Student: The target is an ABM domain-containing protein from bacteria: MTTLFVRHEVSDYTSWRKIYDAFHQVQKANGVTAEAVYRATDNPNDITVTHEFATLEAAQAFSKLEELKAAMSKGGVLGTPTVWFANKT

The starting nanobody, numbered sequentially along its chain, is: QVQLVESGGGLVQPGGSLRLSCAASGFDFDDALMTWVRQAPGKGPEWIAVILGDIIITRTDSTKGRFTISRDNAKNTLYLQMTSLKPEDTALYYCAKLGGWGWRIEYRGPGTQVTVSS

Backbone model:
């Protein structure tokens, strides 16, 4: 079981969250089995998102969806996101 | 009162083009999750594209590159530009307002018929 982590700052959490929520069905269609959103305690606009997948291949494919990348950029994601993968133990 | 009214359908030759319009009223159109759906006889509904504001959330592969969803907030109107039309595009096309989580249809129009035939 592989978790995709994405960390980025957003310009406005409420606006970003609306866009994030609209993608829920895209997440399910692409193999996301669980998701969570974390707001850093020292900066509530520093966001970390987790998406769980059955396989690393599914997680990697999801991280490359062009429509998702475009939507996040337009939704106020600042700079380049930090992306990594880890196996849950 | 929420209202969605589609127009622009009709009979068109294969290879032709149409632009469908969906006039919306009764809700905050600028901020709505909107879609075009087509329903062919004997088939289930097909989601052509989903848009939030000017952000495209998803598009179906069967019409990607041929159909373009767009909107004009000043006119409260959603559009579907259709090109390179094929007989298999024959369907009732309707617009709908969706709930964000789960994409439940909250409101839909009566639809406009598109028939692609020589």
């Amino acid at each position: 079981m592989t978790t995709l982590f994405v960390r980025h700052e957003v310009s406005d959490y409420t606006s970003w969250r609306k866009i994030y929520d609209a993608f829920h069905q895209v997440q399910k269609a692409n193999g996301v089995t669980a998701e969570a959103v974390y707001r850093a305690t020292d900066n509530p606009n520093d966001i970390t998102v987790t998406h769980e997948f059955a396989t690393l291949e599914a997680a990697q494919a999801f991280s490359k969806l062009e429509e998702l990348k475009a939507a996040m950029s337009k939704g106020g994601v600042l700079g380049t996101p930090t992306v990594w993968f880890a196996n849950k133990t | 009162q929420v209202q969605l009214v589609e127009s622009g359908g009709g009979l068109v030759q294969p290879g032709g083009s149409l632009r469908l319009s969906c006039a919306a009223s009764g809700f905050d159109f600028d901020d709505a999750l909107m879609t075009w759906v087509r329903q062919a006889p004997g088939k289930g509904p097909e989601w052509i594209a989903v848009i939030l504001g000017d952000i495209i959330i998803t598009r179906t592969d069967s019409t990607k590159g041929r159909f373009t969803i767009s909107r004009d907030n000043a006119k409260n109107t959603l559009y579907l530009q259709m090109t390179s039309l094929k007989p298999e595009d024959t369907a009732l096309y309707y617009c709908a307002k969706l709930g964000g989580w789960g994409w439940r249809i909250e409101y839909r129009g009566p639809g406009t018929q598109v028939t692609v035939s020589s």

Tutor: Every structure and every effect on binding here comes from computation, not experiment.

Student: The first round changes the binder's threonine 58 to lysine. In CDR2, Thr58 only grazes the target's Val26. Would this variant be preferred over its parent, the starting design?

Tutor: No, the parent is predicted to bind better. The variant has no reliable modelled pose, but a charged side chain may be a poor neighbour for a nonpolar valine.

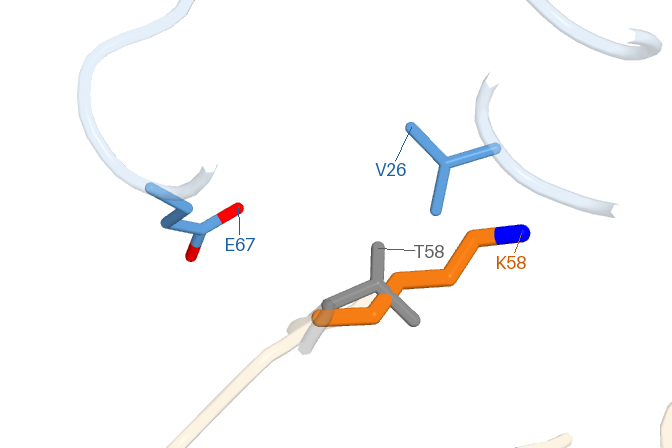
Threonine 58 to lysine on the parent's pose, with the old side chain gray, the new one orange and target Val26 and Glu67 blue. Here and below, any dashes link polar atoms that lie close in one sampled model; the text counts only contacts that most of the models share.

Student: In CDR3, Trp103 hydrogen-bonds to the backbone of target Ala22 and lies against Gln25 and Val26. Does tryptophan 103 to glutamate leave binding unchanged?

Tutor: No, predicted binding goes down. The new contacts are uncertain, though glutamate probably cannot cover this stretch of helix as the broad indole ring does.

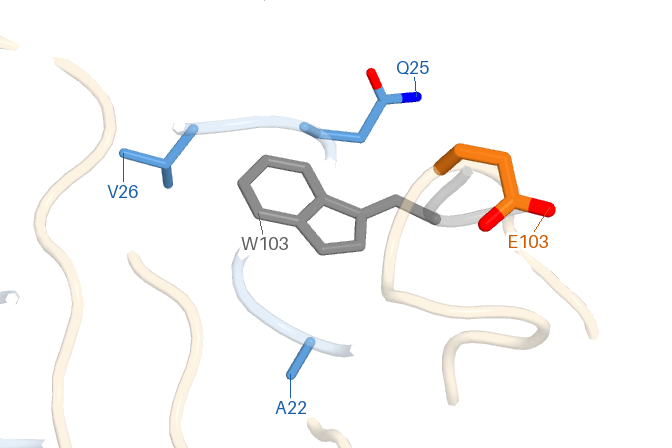
Tryptophan 103 to glutamate on the parent's pose, with target Ala22, Gln25 and Val26.

Student: The binder's Gly102 makes a backbone hydrogen bond to target Gln25. Give me a call on glycine 102 to serine: keep, cut, or indifferent?

Tutor: Cut; modelled binding worsens. The variant cannot be placed with confidence, and the contacts do not explain the loss.

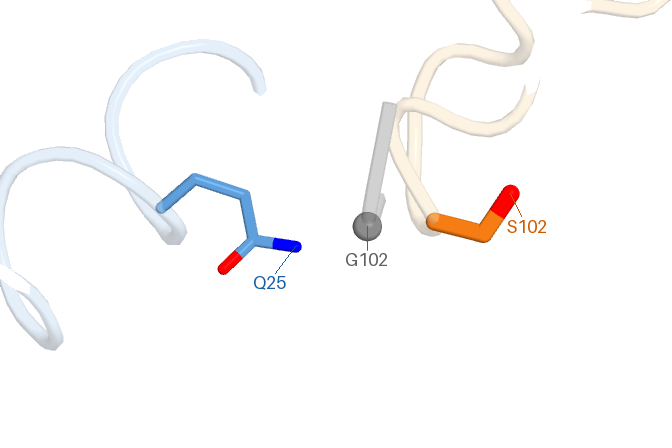
Glycine 102 to serine on the parent's pose, with target Gln25.

Student: Back to the binder's Thr58 and its faint contact with target Val26. Does threonine 58 to tyrosine make a stronger or weaker binder?

Tutor: Stronger, by prediction, so this becomes the parent. Tyr58 rests against Val26, and its ring probably supplies a nonpolar face that neither threonine nor lysine offers.

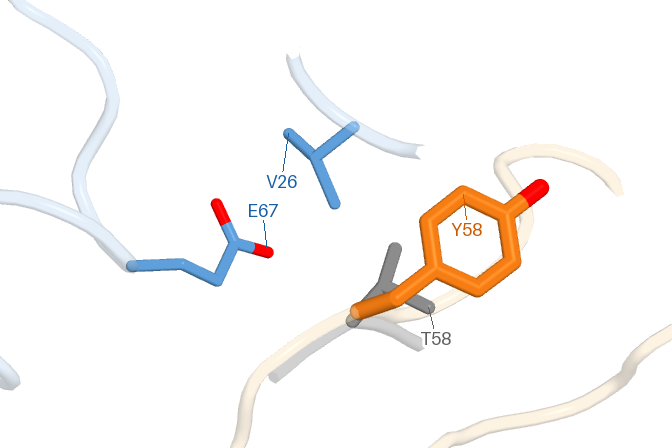
Threonine 58 to tyrosine, with target Val26 and Glu67.

Student: In this parent, Asp31 of CDR1 makes a backbone hydrogen bond to target Lys18. Will the target be bound less tightly after aspartate 31 to arginine?

Tutor: Yes, far less tightly in the prediction, and no dependable pose emerges. Asp31 forms a salt bridge with Lys18 in the starting design, so arginine may bring two positive charges together.

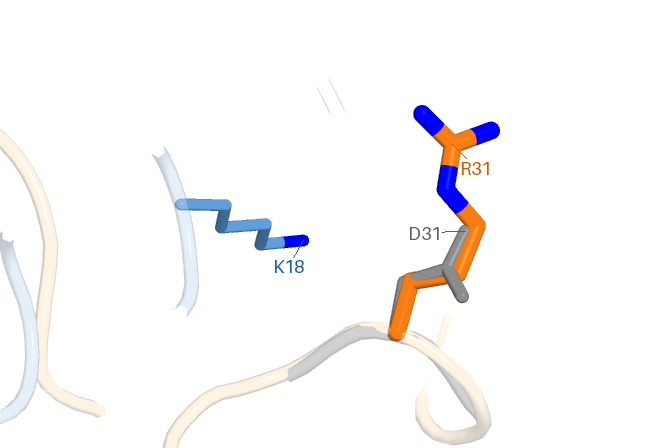
Aspartate 31 to arginine on the parent's pose, with target Lys18.

Student: Ile56 in CDR2 just brushes target Phe23 and Glu67. Is isoleucine 56 to histidine enhancing, neutral, or detrimental for affinity?

Tutor: Strongly detrimental, as computed, with the pose left uncertain. Such light contacts do not explain so large a loss; perhaps isoleucine helps shape the loop.

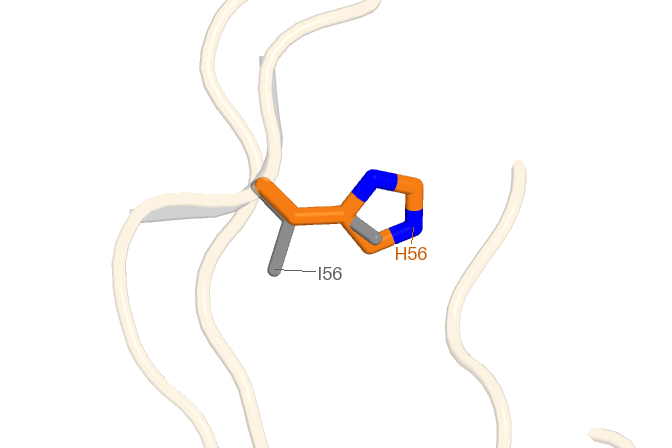
Isoleucine 56 to histidine on the parent's pose, with no target residue near enough to draw.

Student: Now tryptophan 101 to proline comes with glycine 102 to glutamine. In CDR3, Trp101 lies against target Asp21 and His24, while Gly102 has its backbone bond to Gln25. Would this variant be preferred over the parent?

Tutor: Yes, it is predicted to bind better, and both changes carry forward. Pro101 keeps only the His24 contact, and the binder's Leu33 eases off target Ala22. Gln102 retains the backbone bond and adds a side-chain hydrogen bond to Gln25. That bond or a stiffer loop could help, but neither change can be credited alone.

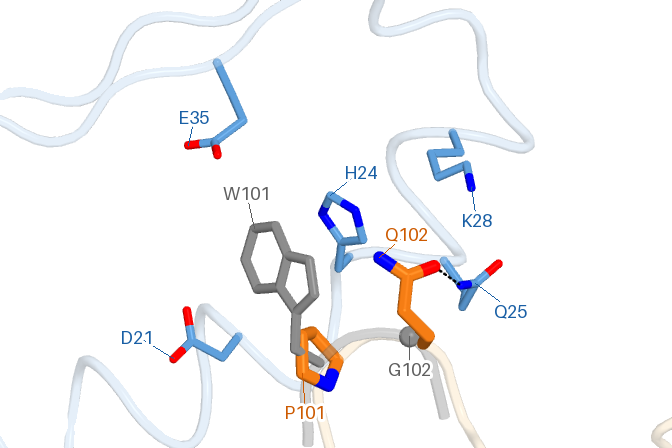
Tryptophan 101 to proline and glycine 102 to glutamine, with target Asp21, His24, Gln25, Lys28 and Glu35.

Student: Arg59 in CDR2 forms salt bridges with target Glu66 and Glu67. Does arginine 59 to lysine leave binding unchanged?

Tutor: No, computed binding drops sharply. Lys59 finds no lasting contact with the target. The binder also loses Asp54's backbone hydrogen bond to target Lys74 and Lys64's salt bridge with target Glu67. Charge alone seems insufficient: arginine's broad guanidinium group can probably span both glutamates and steady the surrounding contacts.

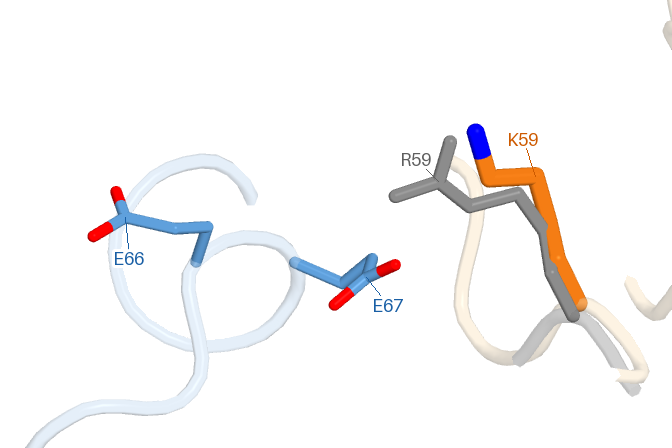
Arginine 59 to lysine, with target Glu66 and Glu67.

Student: The binder's Pro101 sits against target His24. What is your call on proline 101 to phenylalanine: keep, cut, or indifferent?

Tutor: Indifferent; predicted binding is about flat, so the parent retains proline. Phe101 reaches target Asp21 as well as His24, but the wider contact brings no clear benefit.

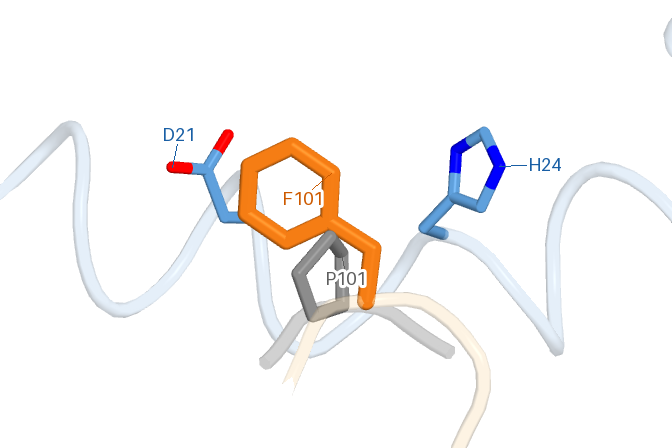
Proline 101 to phenylalanine, with target Asp21 and His24.

Student: This round pairs aspartate 31 to glutamate with isoleucine 56 to glutamate. Asp31 has its backbone bond to target Lys18, and Ile56 skims target Phe23 and Glu67. Is the variant stronger or weaker than the parent?

Tutor: Much weaker, by prediction, and without a trustworthy pose. The longer acid may fit poorly at 31, or Glu56 may be repelled by target Glu67. The two effects cannot be separated.

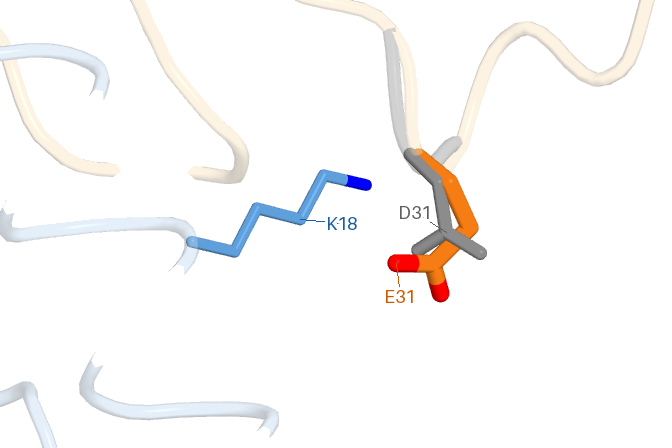
Aspartate 31 to glutamate on the parent's pose, with target Lys18.

Student: Leu33 in CDR1 lightly touches target Ala22, and the binder's Gln102 bonds to target Gln25 through backbone and side chain. Will the target be bound less tightly after leucine 33 to valine plus glutamine 102 to leucine?

Tutor: Yes, it is expected to be held far less tightly. The geometry is unresolved. Leucine's side chain cannot hydrogen-bond and valine has less reach, so either change could contribute.

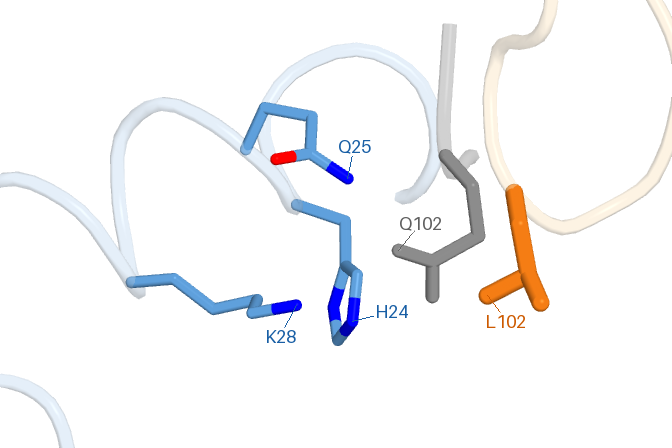
Glutamine 102 to leucine on the parent's pose, with target His24, Gln25 and Lys28.

Student: Starting from those same bonds to target Gln25, how would you classify glutamine 102 to aspartate: enhancing, neutral, or detrimental?

Tutor: Enhancing, as modelled, and it becomes the parent. Asp102 hardly meets Gln25, so the contacts do not account for the gain. Its negative charge might suit the target's nearby Lys28, although no salt bridge is predicted.

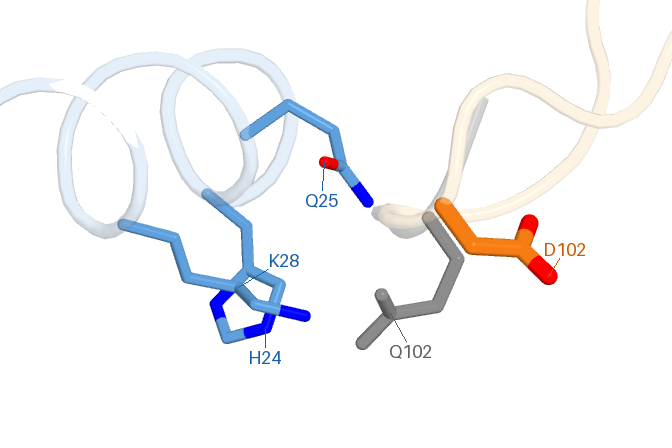
Glutamine 102 to aspartate, with target His24, Gln25 and Lys28.

Student: The binder's Leu33 still only grazes target Ala22. Would leucine 33 to lysine be preferred over the parent?

Tutor: No, the parent is predicted to bind far better. The variant's placement is unsure, but burying a charge beside alanine's methyl group would probably be costly.

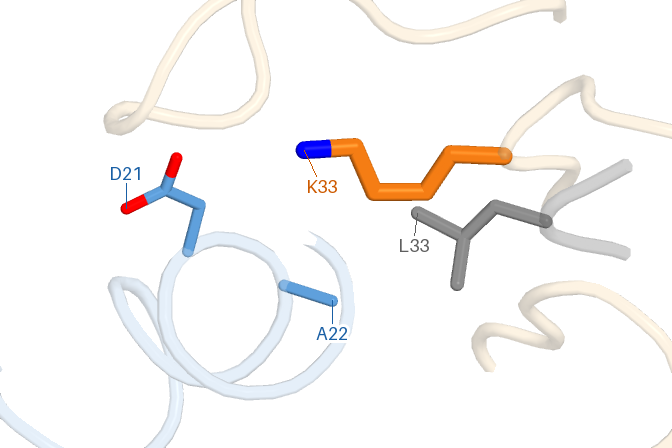
Leucine 33 to lysine, with target Asp21 and Ala22.

Student: Does aspartate 31 to alanine, at the binder's backbone bond to target Lys18, leave binding unchanged?

Tutor: No, predicted binding falls steeply, with no convincing pose. Alanine could make the same backbone bond, which suggests that the aspartate side chain matters, perhaps through attraction to Lys18.

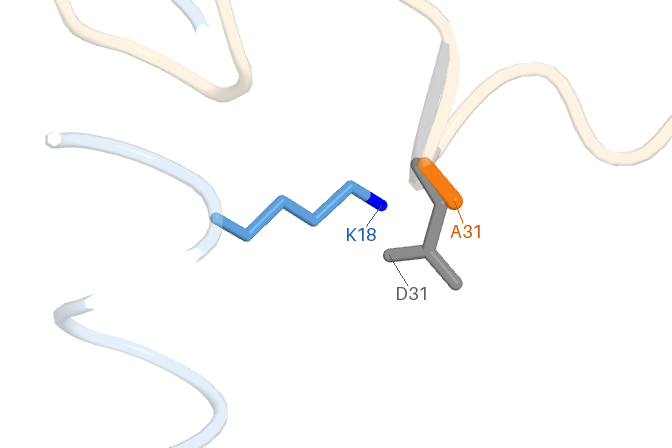
Aspartate 31 to alanine on the parent's pose, with target Lys18.

Student: Take leucine 33 to valine alone, at that light contact with target Ala22. Keep, cut, or indifferent?

Tutor: Cut; computed binding worsens greatly, and the new contacts are unclear. Being nonpolar is apparently not enough, so leucine's length and shape may matter. This change could also explain the earlier loss when paired with Leu102, whose own effect stays unknown.

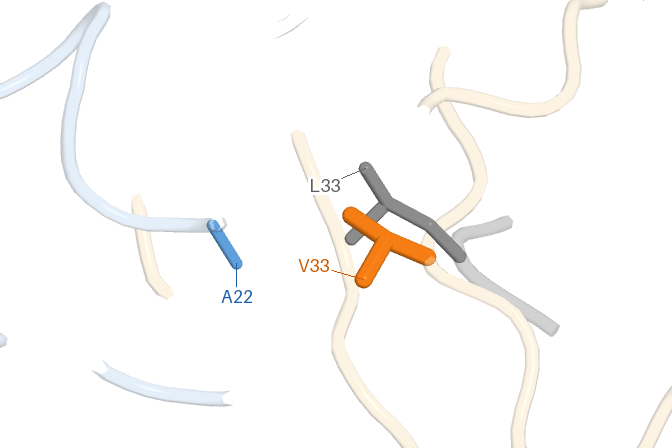
Leucine 33 to valine, with target Ala22.

Student: With Asp102 beside it, the binder's Pro101 touches target His24 and makes a backbone hydrogen bond to Gln25. Is proline 101 to phenylalanine stronger or weaker than this parent?

Tutor: Stronger in the prediction, and it is kept. Phe101 preserves both contacts and adds target Asp21, while the binder's Leu33 settles against target Ala22. The same change is about neutral beside Gln102, so its value appears to depend on the neighbouring residue.

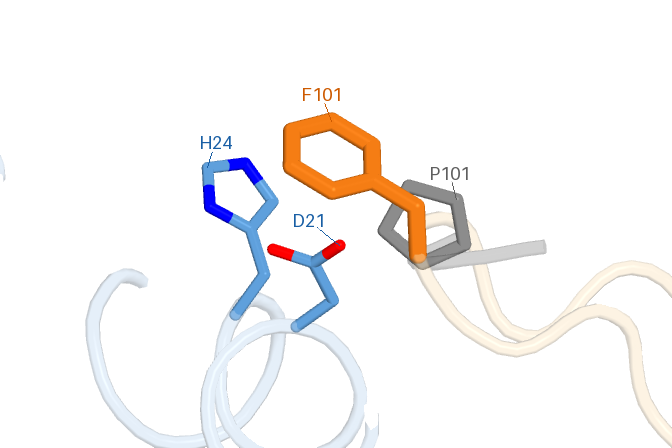
Proline 101 to phenylalanine, with target Asp21 and His24.

Student: Which design comes out best overall?

Tutor: The one carrying Tyr58, Phe101 and Asp102, which has a confidently modelled interface and is predicted to bind far better than the start: QVQLVESGGGLVQPGGSLRLSCAASGFDFDDALMTWVRQAPGKGPEWIAVILGDIIIYRTDSTKGRFTISRDNAKNTLYLQMTSLKPEDTALYYCAKLGGFDWRIEYRGPGTQVTVSS

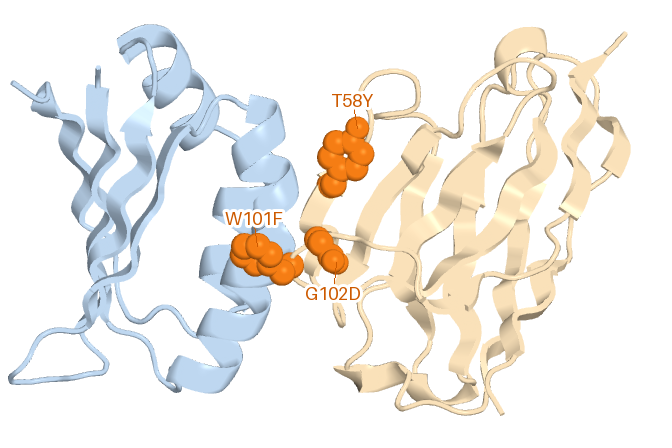
The whole final complex, with the target pale blue, the binder pale orange and side chains that differ from the start as orange spheres.

Student: What does this target want from a binder?

Tutor: The predictions favor nonpolar side chains along its helices. In CDR2, Leu52 covers target Lys18 and Ile19, Ile55 meets Ile19, Ala71 and Lys74, and Ile57 lies on Ala22 and Phe23, though none of the three is varied here. Aromatic rings extend that surface: Tyr58 on target Val26, Trp103 on Gln25 and Val26, and Phe101 on Asp21 and His24, the last favored when the binder also has Asp102.

They also favor particular charged residues on the binder, with arginine at 59 for target Glu66 and Glu67, and aspartate at 31 near target Lys18. Leu33 and Ile56 are best retained despite their modest contacts. The predictions argue against lysine at binder positions 33 or 58, glutamate at 103, and removing or reversing the charge at 31. Even conservative changes, lysine at 59 or valine at 33, carry a large predicted cost.